Biochemist: The target is a bacterial methylated-DNA--[protein]-cysteine S-methyltransferase.

Target sequence: MKKYPPFYQKAWKACMTIPPGQTRSYKWLAARAGNPKAARAAAIAMKNNPFAPLVPCHRVIRSDGSLGGYSGPGGIKRKMRLLRKESQRKKSNQ

Starting nanobody: QVQLVESGGGLVQAGGSLRLSCAASGSIFSDAIMGWYRQAPGKQRELVAAILGERLTLYADSVKGRFTLSRDNAKNTVYLQMNSLKPEDTAVYYCNVEQDKDYWGQGTQVTVSS

Structural biologist: Every structure and binding effect here is computed by a model, not measured.

Biochemist: Numbering each chain sequentially, the binder's CDR2 has L52 against target M80 and R84, and T57 pairing backbones with target G65 and L67. How do you rate L52P with T57L?

Structural biologist: Very harmful, most likely. No reliable pose emerges. Proline may distort the loop, but the mutations' effects can't be separated.

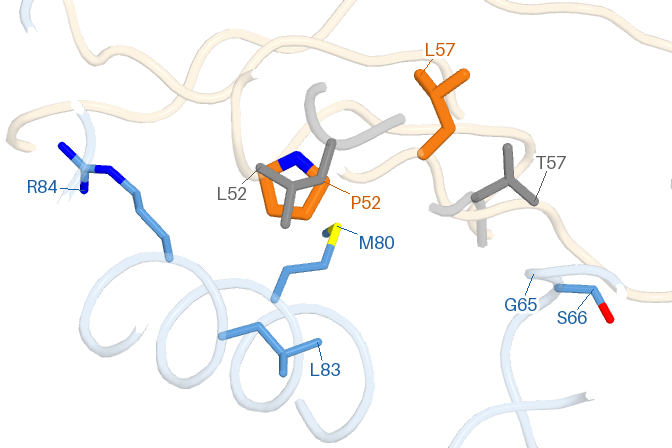
L52P and T57L near target G65, M80 and R84, with old side chains gray, new ones orange and target residues blue. Throughout, dashed lines are the polar contacts of just the one model drawn; the text counts only contacts that most of the models share.

Biochemist: I33, in CDR1, rests on target K77, M80 and R84. With I33M alone, would binding stay the same?

Structural biologist: No, it is predicted to fall sharply, with no dependable placement. A compact, branched side chain may fit better than flexible methionine.

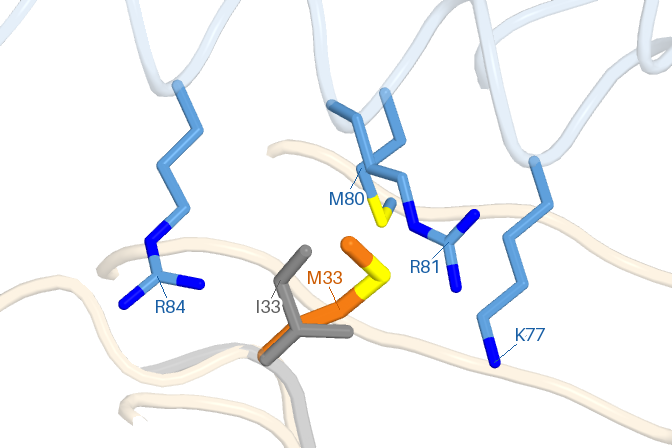
I33M near target K77, M80 and R84.

Biochemist: D31, in CDR1, makes a salt bridge and backbone hydrogen bond to target R84 and hydrogen-bonds to Q88. Does D31Q, with L52V at the M80 contact, raise, lower or preserve binding?

Structural biologist: It lowers predicted binding greatly, leaving the pose uncertain. Either the lost charge or the shorter hydrophobic side chain could be responsible.

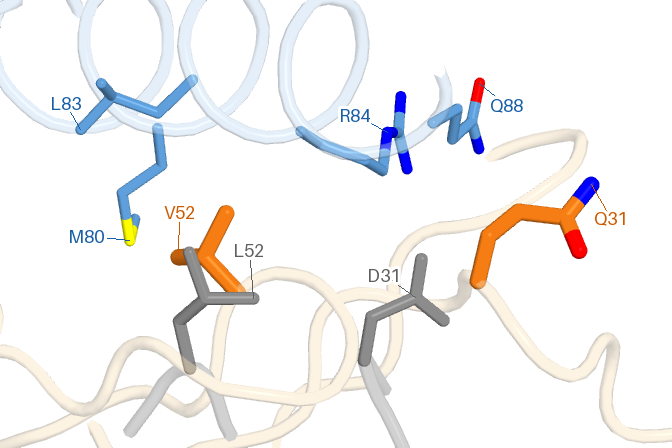
D31Q and L52V near target M80, R84 and Q88.

Biochemist: E98, in CDR3, forms salt bridges with target K77 and R81. Rate E98F together with I33Y, at the neighboring K77 and M80 contact.

Structural biologist: Strongly harmful, most likely, and no convincing complex forms. The rings may crowd the helix, and phenylalanine cannot balance its positive charges.

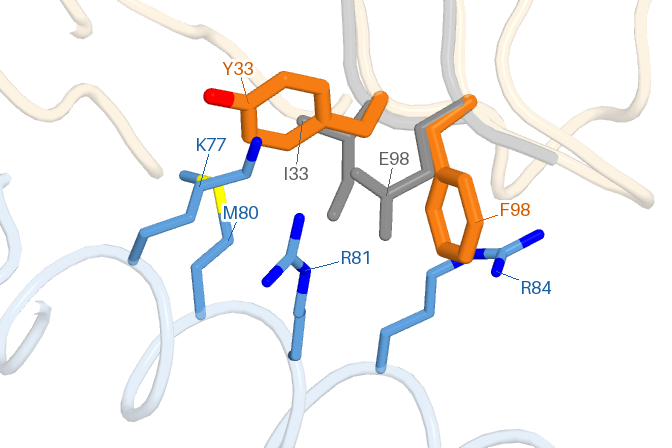
I33Y and E98F laid onto the parent's pose, near target K77, M80, R81 and R84.

Biochemist: Would L52A alone, trimming the side chain on target M80 and R84, leave binding unchanged?

Structural biologist: No, the model expects a steep drop and cannot place the binder reliably. Leucine's reach probably matters, consistent with the proline and valine candidates.

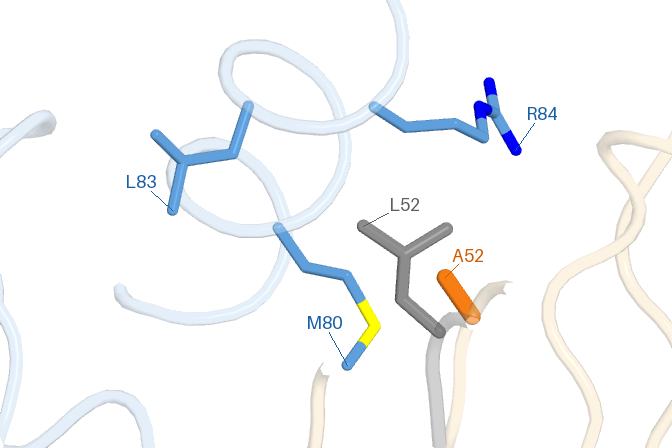
L52A near target M80, L83 and R84.

Biochemist: L56, in CDR2, contacts target I61 and L67. What does L56H do?

Structural biologist: It roughly preserves predicted binding. Histidine keeps L67 and hydrogen-bonds to the target's G65 backbone, perhaps offsetting the lost I61 contact. The parent stays.

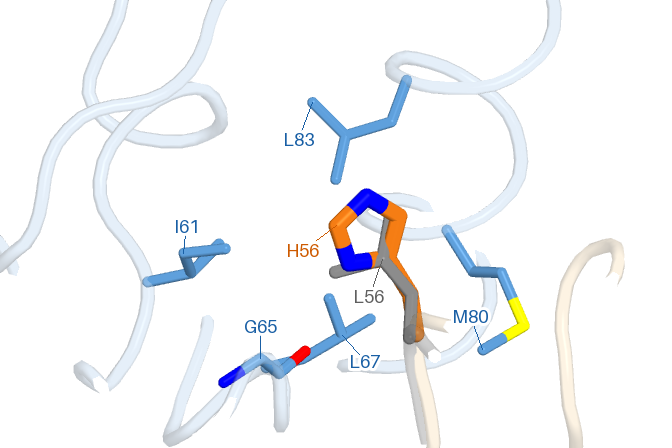
L56H near target I61, G65 and L67.

Biochemist: I51, in CDR2, only grazes target M80. How do you rate I51F plus E98L, at the K77 and R81 salt bridges?

Structural biologist: Very harmful, most likely, with no trustworthy pose. Removing that acid again coincides with a large drop, though again another mutation accompanies it.

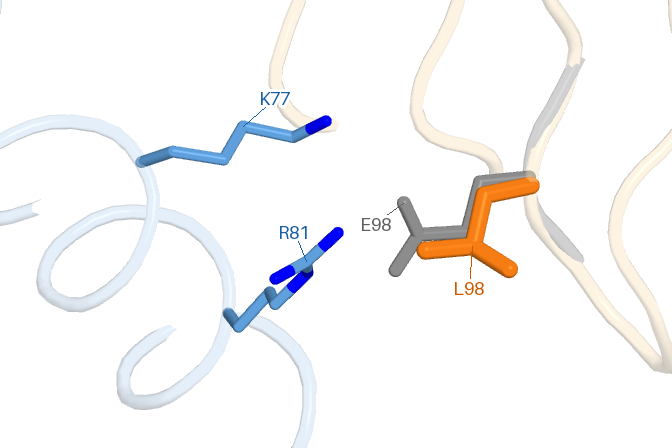
E98L laid onto the parent's pose, near target K77 and R81.

Biochemist: If I51L, at that marginal M80 contact, were the only difference, would binding hold?

Structural biologist: No, it is expected to decrease, and the pose becomes uncertain. The contacts don't explain this; isoleucine may support the loop's shape.

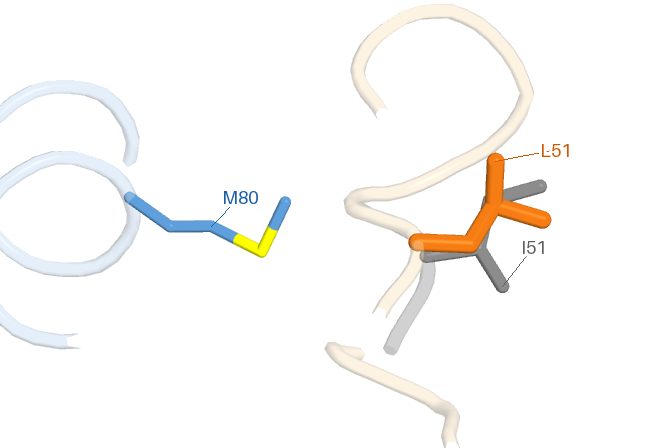
I51L near target M80.

Biochemist: Does D31E, lengthening the acid that engages target R84 and Q88, raise, lower or preserve binding?

Structural biologist: It about preserves it, as modelled. E31 merely lies against R84, while binder E98 gains a salt bridge and backbone hydrogen bond to that arginine and binder Q99 loses its backbone bond there. The rearrangement may compensate. D31 is retained.

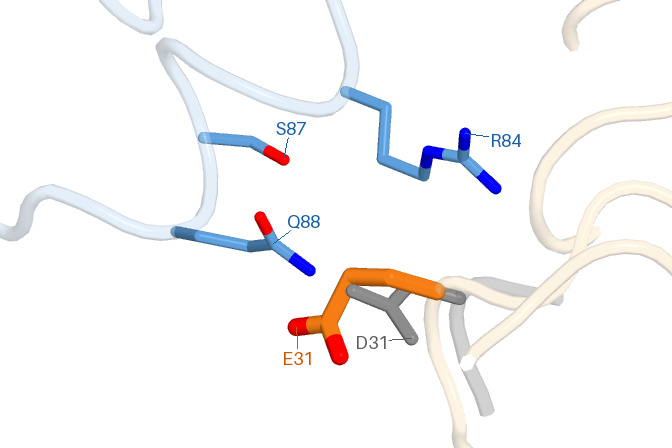
D31E near target R84, S87 and Q88.

Biochemist: F29, in CDR1, brushes target R84. Rate F29S with T57I, at the backbone pairing with G65 and L67.

Structural biologist: Harmful, most likely, with no clear placement. Losing phenylalanine could loosen CDR1, or isoleucine could suit the polar target loop poorly.

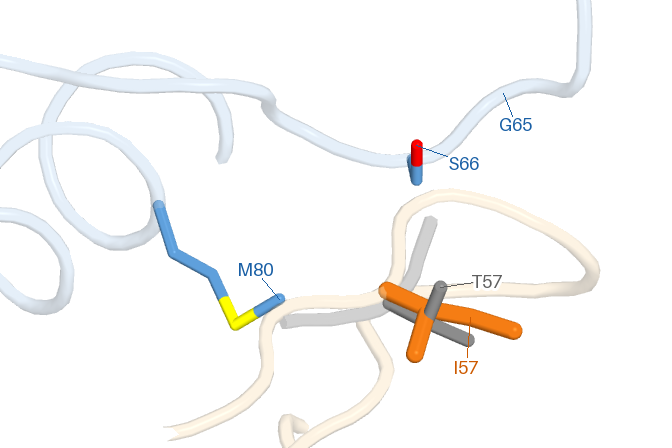
T57I near target G65, S66 and M80.

Biochemist: With only T57N at that backbone pairing, would binding remain the same?

Structural biologist: Yes, approximately, in the prediction. The backbone bonds survive, as they need no particular side chain, and asparagine also touches target S66. The parent is unchanged.

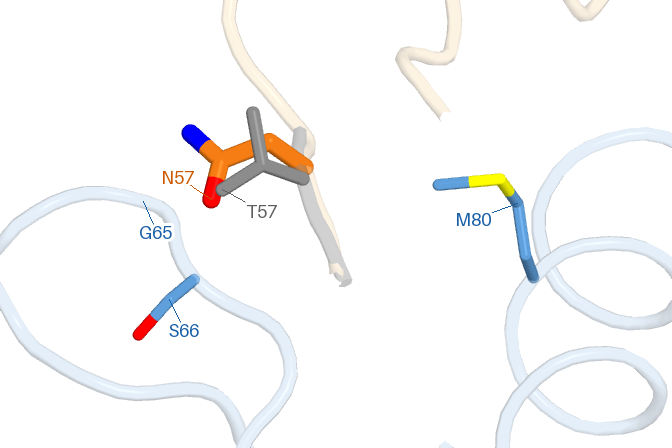
T57N near target G65, S66 and M80.

Biochemist: R55, in CDR2, makes only glancing contact with target G65. Which way does R55I move binding, if at all?

Structural biologist: It lowers it greatly in the model, and no firm pose remains. So slight a contact doesn't explain that; this position may prefer a long, polar side chain.

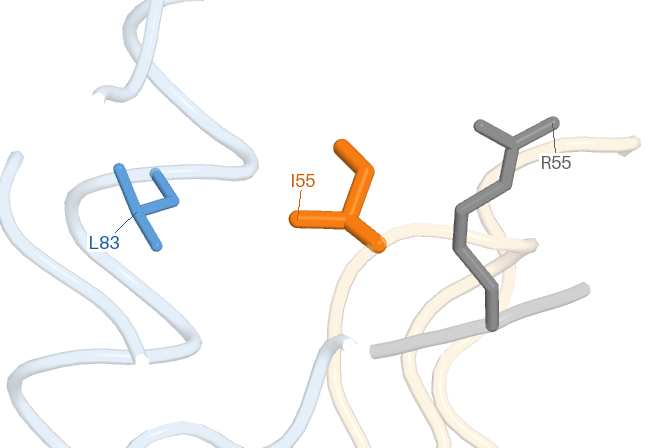
R55I laid onto the parent's pose, near target L83.

Biochemist: How do you rate T57H, again where the backbone pairs with target G65 and L67?

Structural biologist: Beneficial, most likely, and this candidate becomes the parent. The pairing persists and histidine lies against target G65 and S66. Binder R55 gains a hydrogen bond to the target's S63 backbone, while binder L58 loses contact with L67. The ring may cover this loop better than threonine or asparagine.

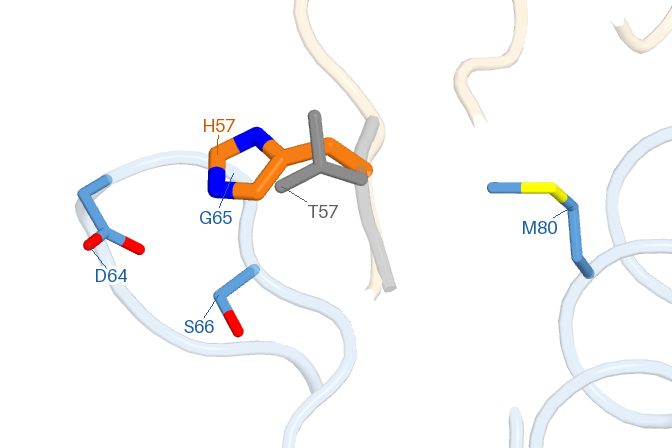
T57H near target D64, G65 and S66.

Biochemist: A50, in CDR2, touches target M80. Would A50M alone leave the new parent's binding intact?

Structural biologist: No, a large decrease is predicted, without a credible pose. Methionine may not fit among its present neighbors.

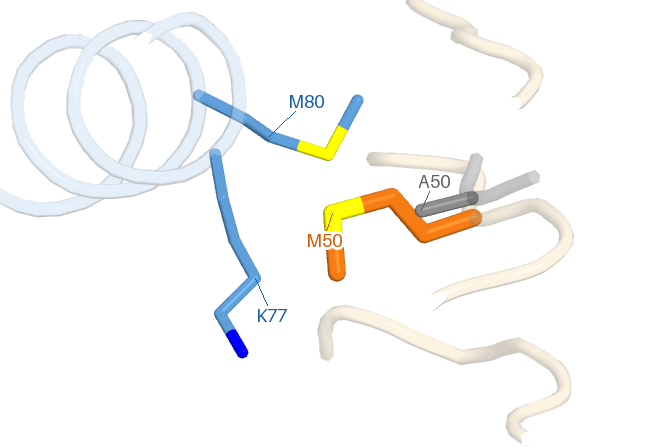
A50M near target K77 and M80.

Biochemist: R55 now bonds to target S63, and H57 covers G65 and S66. Does R55T with H57Y raise, lower or preserve binding?

Structural biologist: It lowers predicted binding. Tyrosine keeps histidine's contacts and adds a hydrogen bond to the target's D64 backbone, but T55 loses S63 and just skims G65. Losing arginine may be the cost, as with R55I, though neither mutation is isolated.

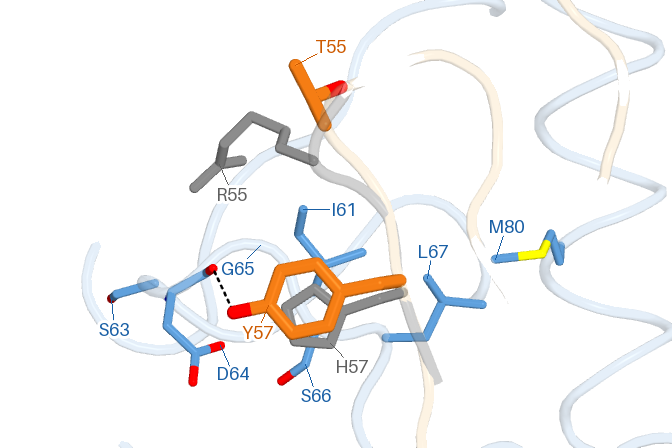
R55T and H57Y near target S63, D64, G65 and S66.

Biochemist: L58, in CDR2, sits on target I76 and M80. Rate L58W combined with A50M, at the adjacent M80 contact.

Structural biologist: Highly beneficial, most likely, and both carry forward. M50 spans target I76, K77 and M80, while W58 contacts L67 and I76. Binder L56 gains M80 and L83, binder R55 switches from S63 to T23, and framework L47 leaves K77.

Since A50M alone is strongly unfavorable, tryptophan probably accommodates it by leaving M80 for methionine to cover. The effect of L58W alone is unknown.

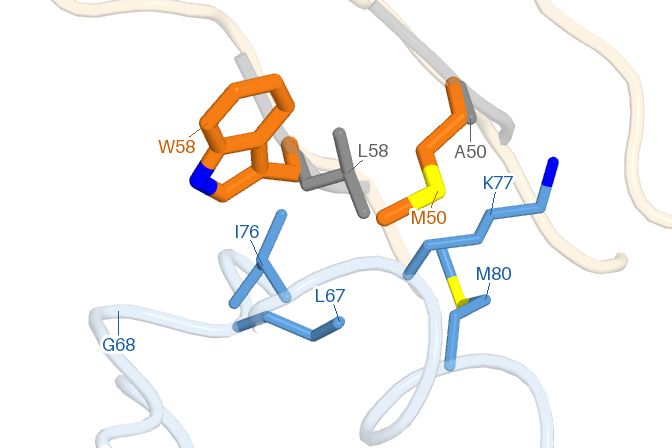
A50M and L58W near target L67, I76, K77 and M80.

Biochemist: Which design is best overall?

Structural biologist: The one carrying A50M, T57H and L58W. Its predicted binding is far better than the starting design's, though the interface is only moderately confident.

Final sequence: QVQLVESGGGLVQAGGSLRLSCAASGSIFSDAIMGWYRQAPGKQRELVAMILGERLHWYADSVKGRFTLSRDNAKNTVYLQMNSLKPEDTAVYYCNVEQDKDYWGQGTQVTVSS

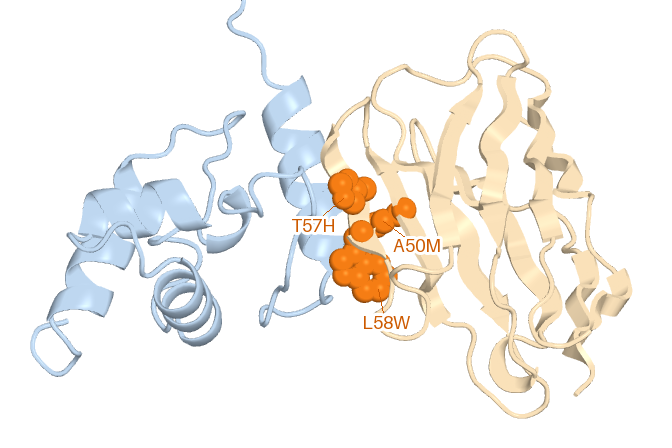
The final complex, with the target pale blue, the binder pale orange and the mutated side chains as orange spheres.

Biochemist: What does this target want from a binder?

Structural biologist: The predictions favor hydrophobic coverage of target L67, I76, M80 and L83, supplied by binder I33, L52, L56 and the M50–W58 pair. They favor acids at binder 31 and 98 facing target K77, R81 and R84, although those charges are never removed in isolation. Along the target loop, they favor backbone pairing with G65 and L67, histidine at binder 57 and arginine at 55.

They argue against shrinking L52, replacing I33 or I51 even conservatively, making position 55 hydrophobic, and introducing M50 while leucine remains at 58.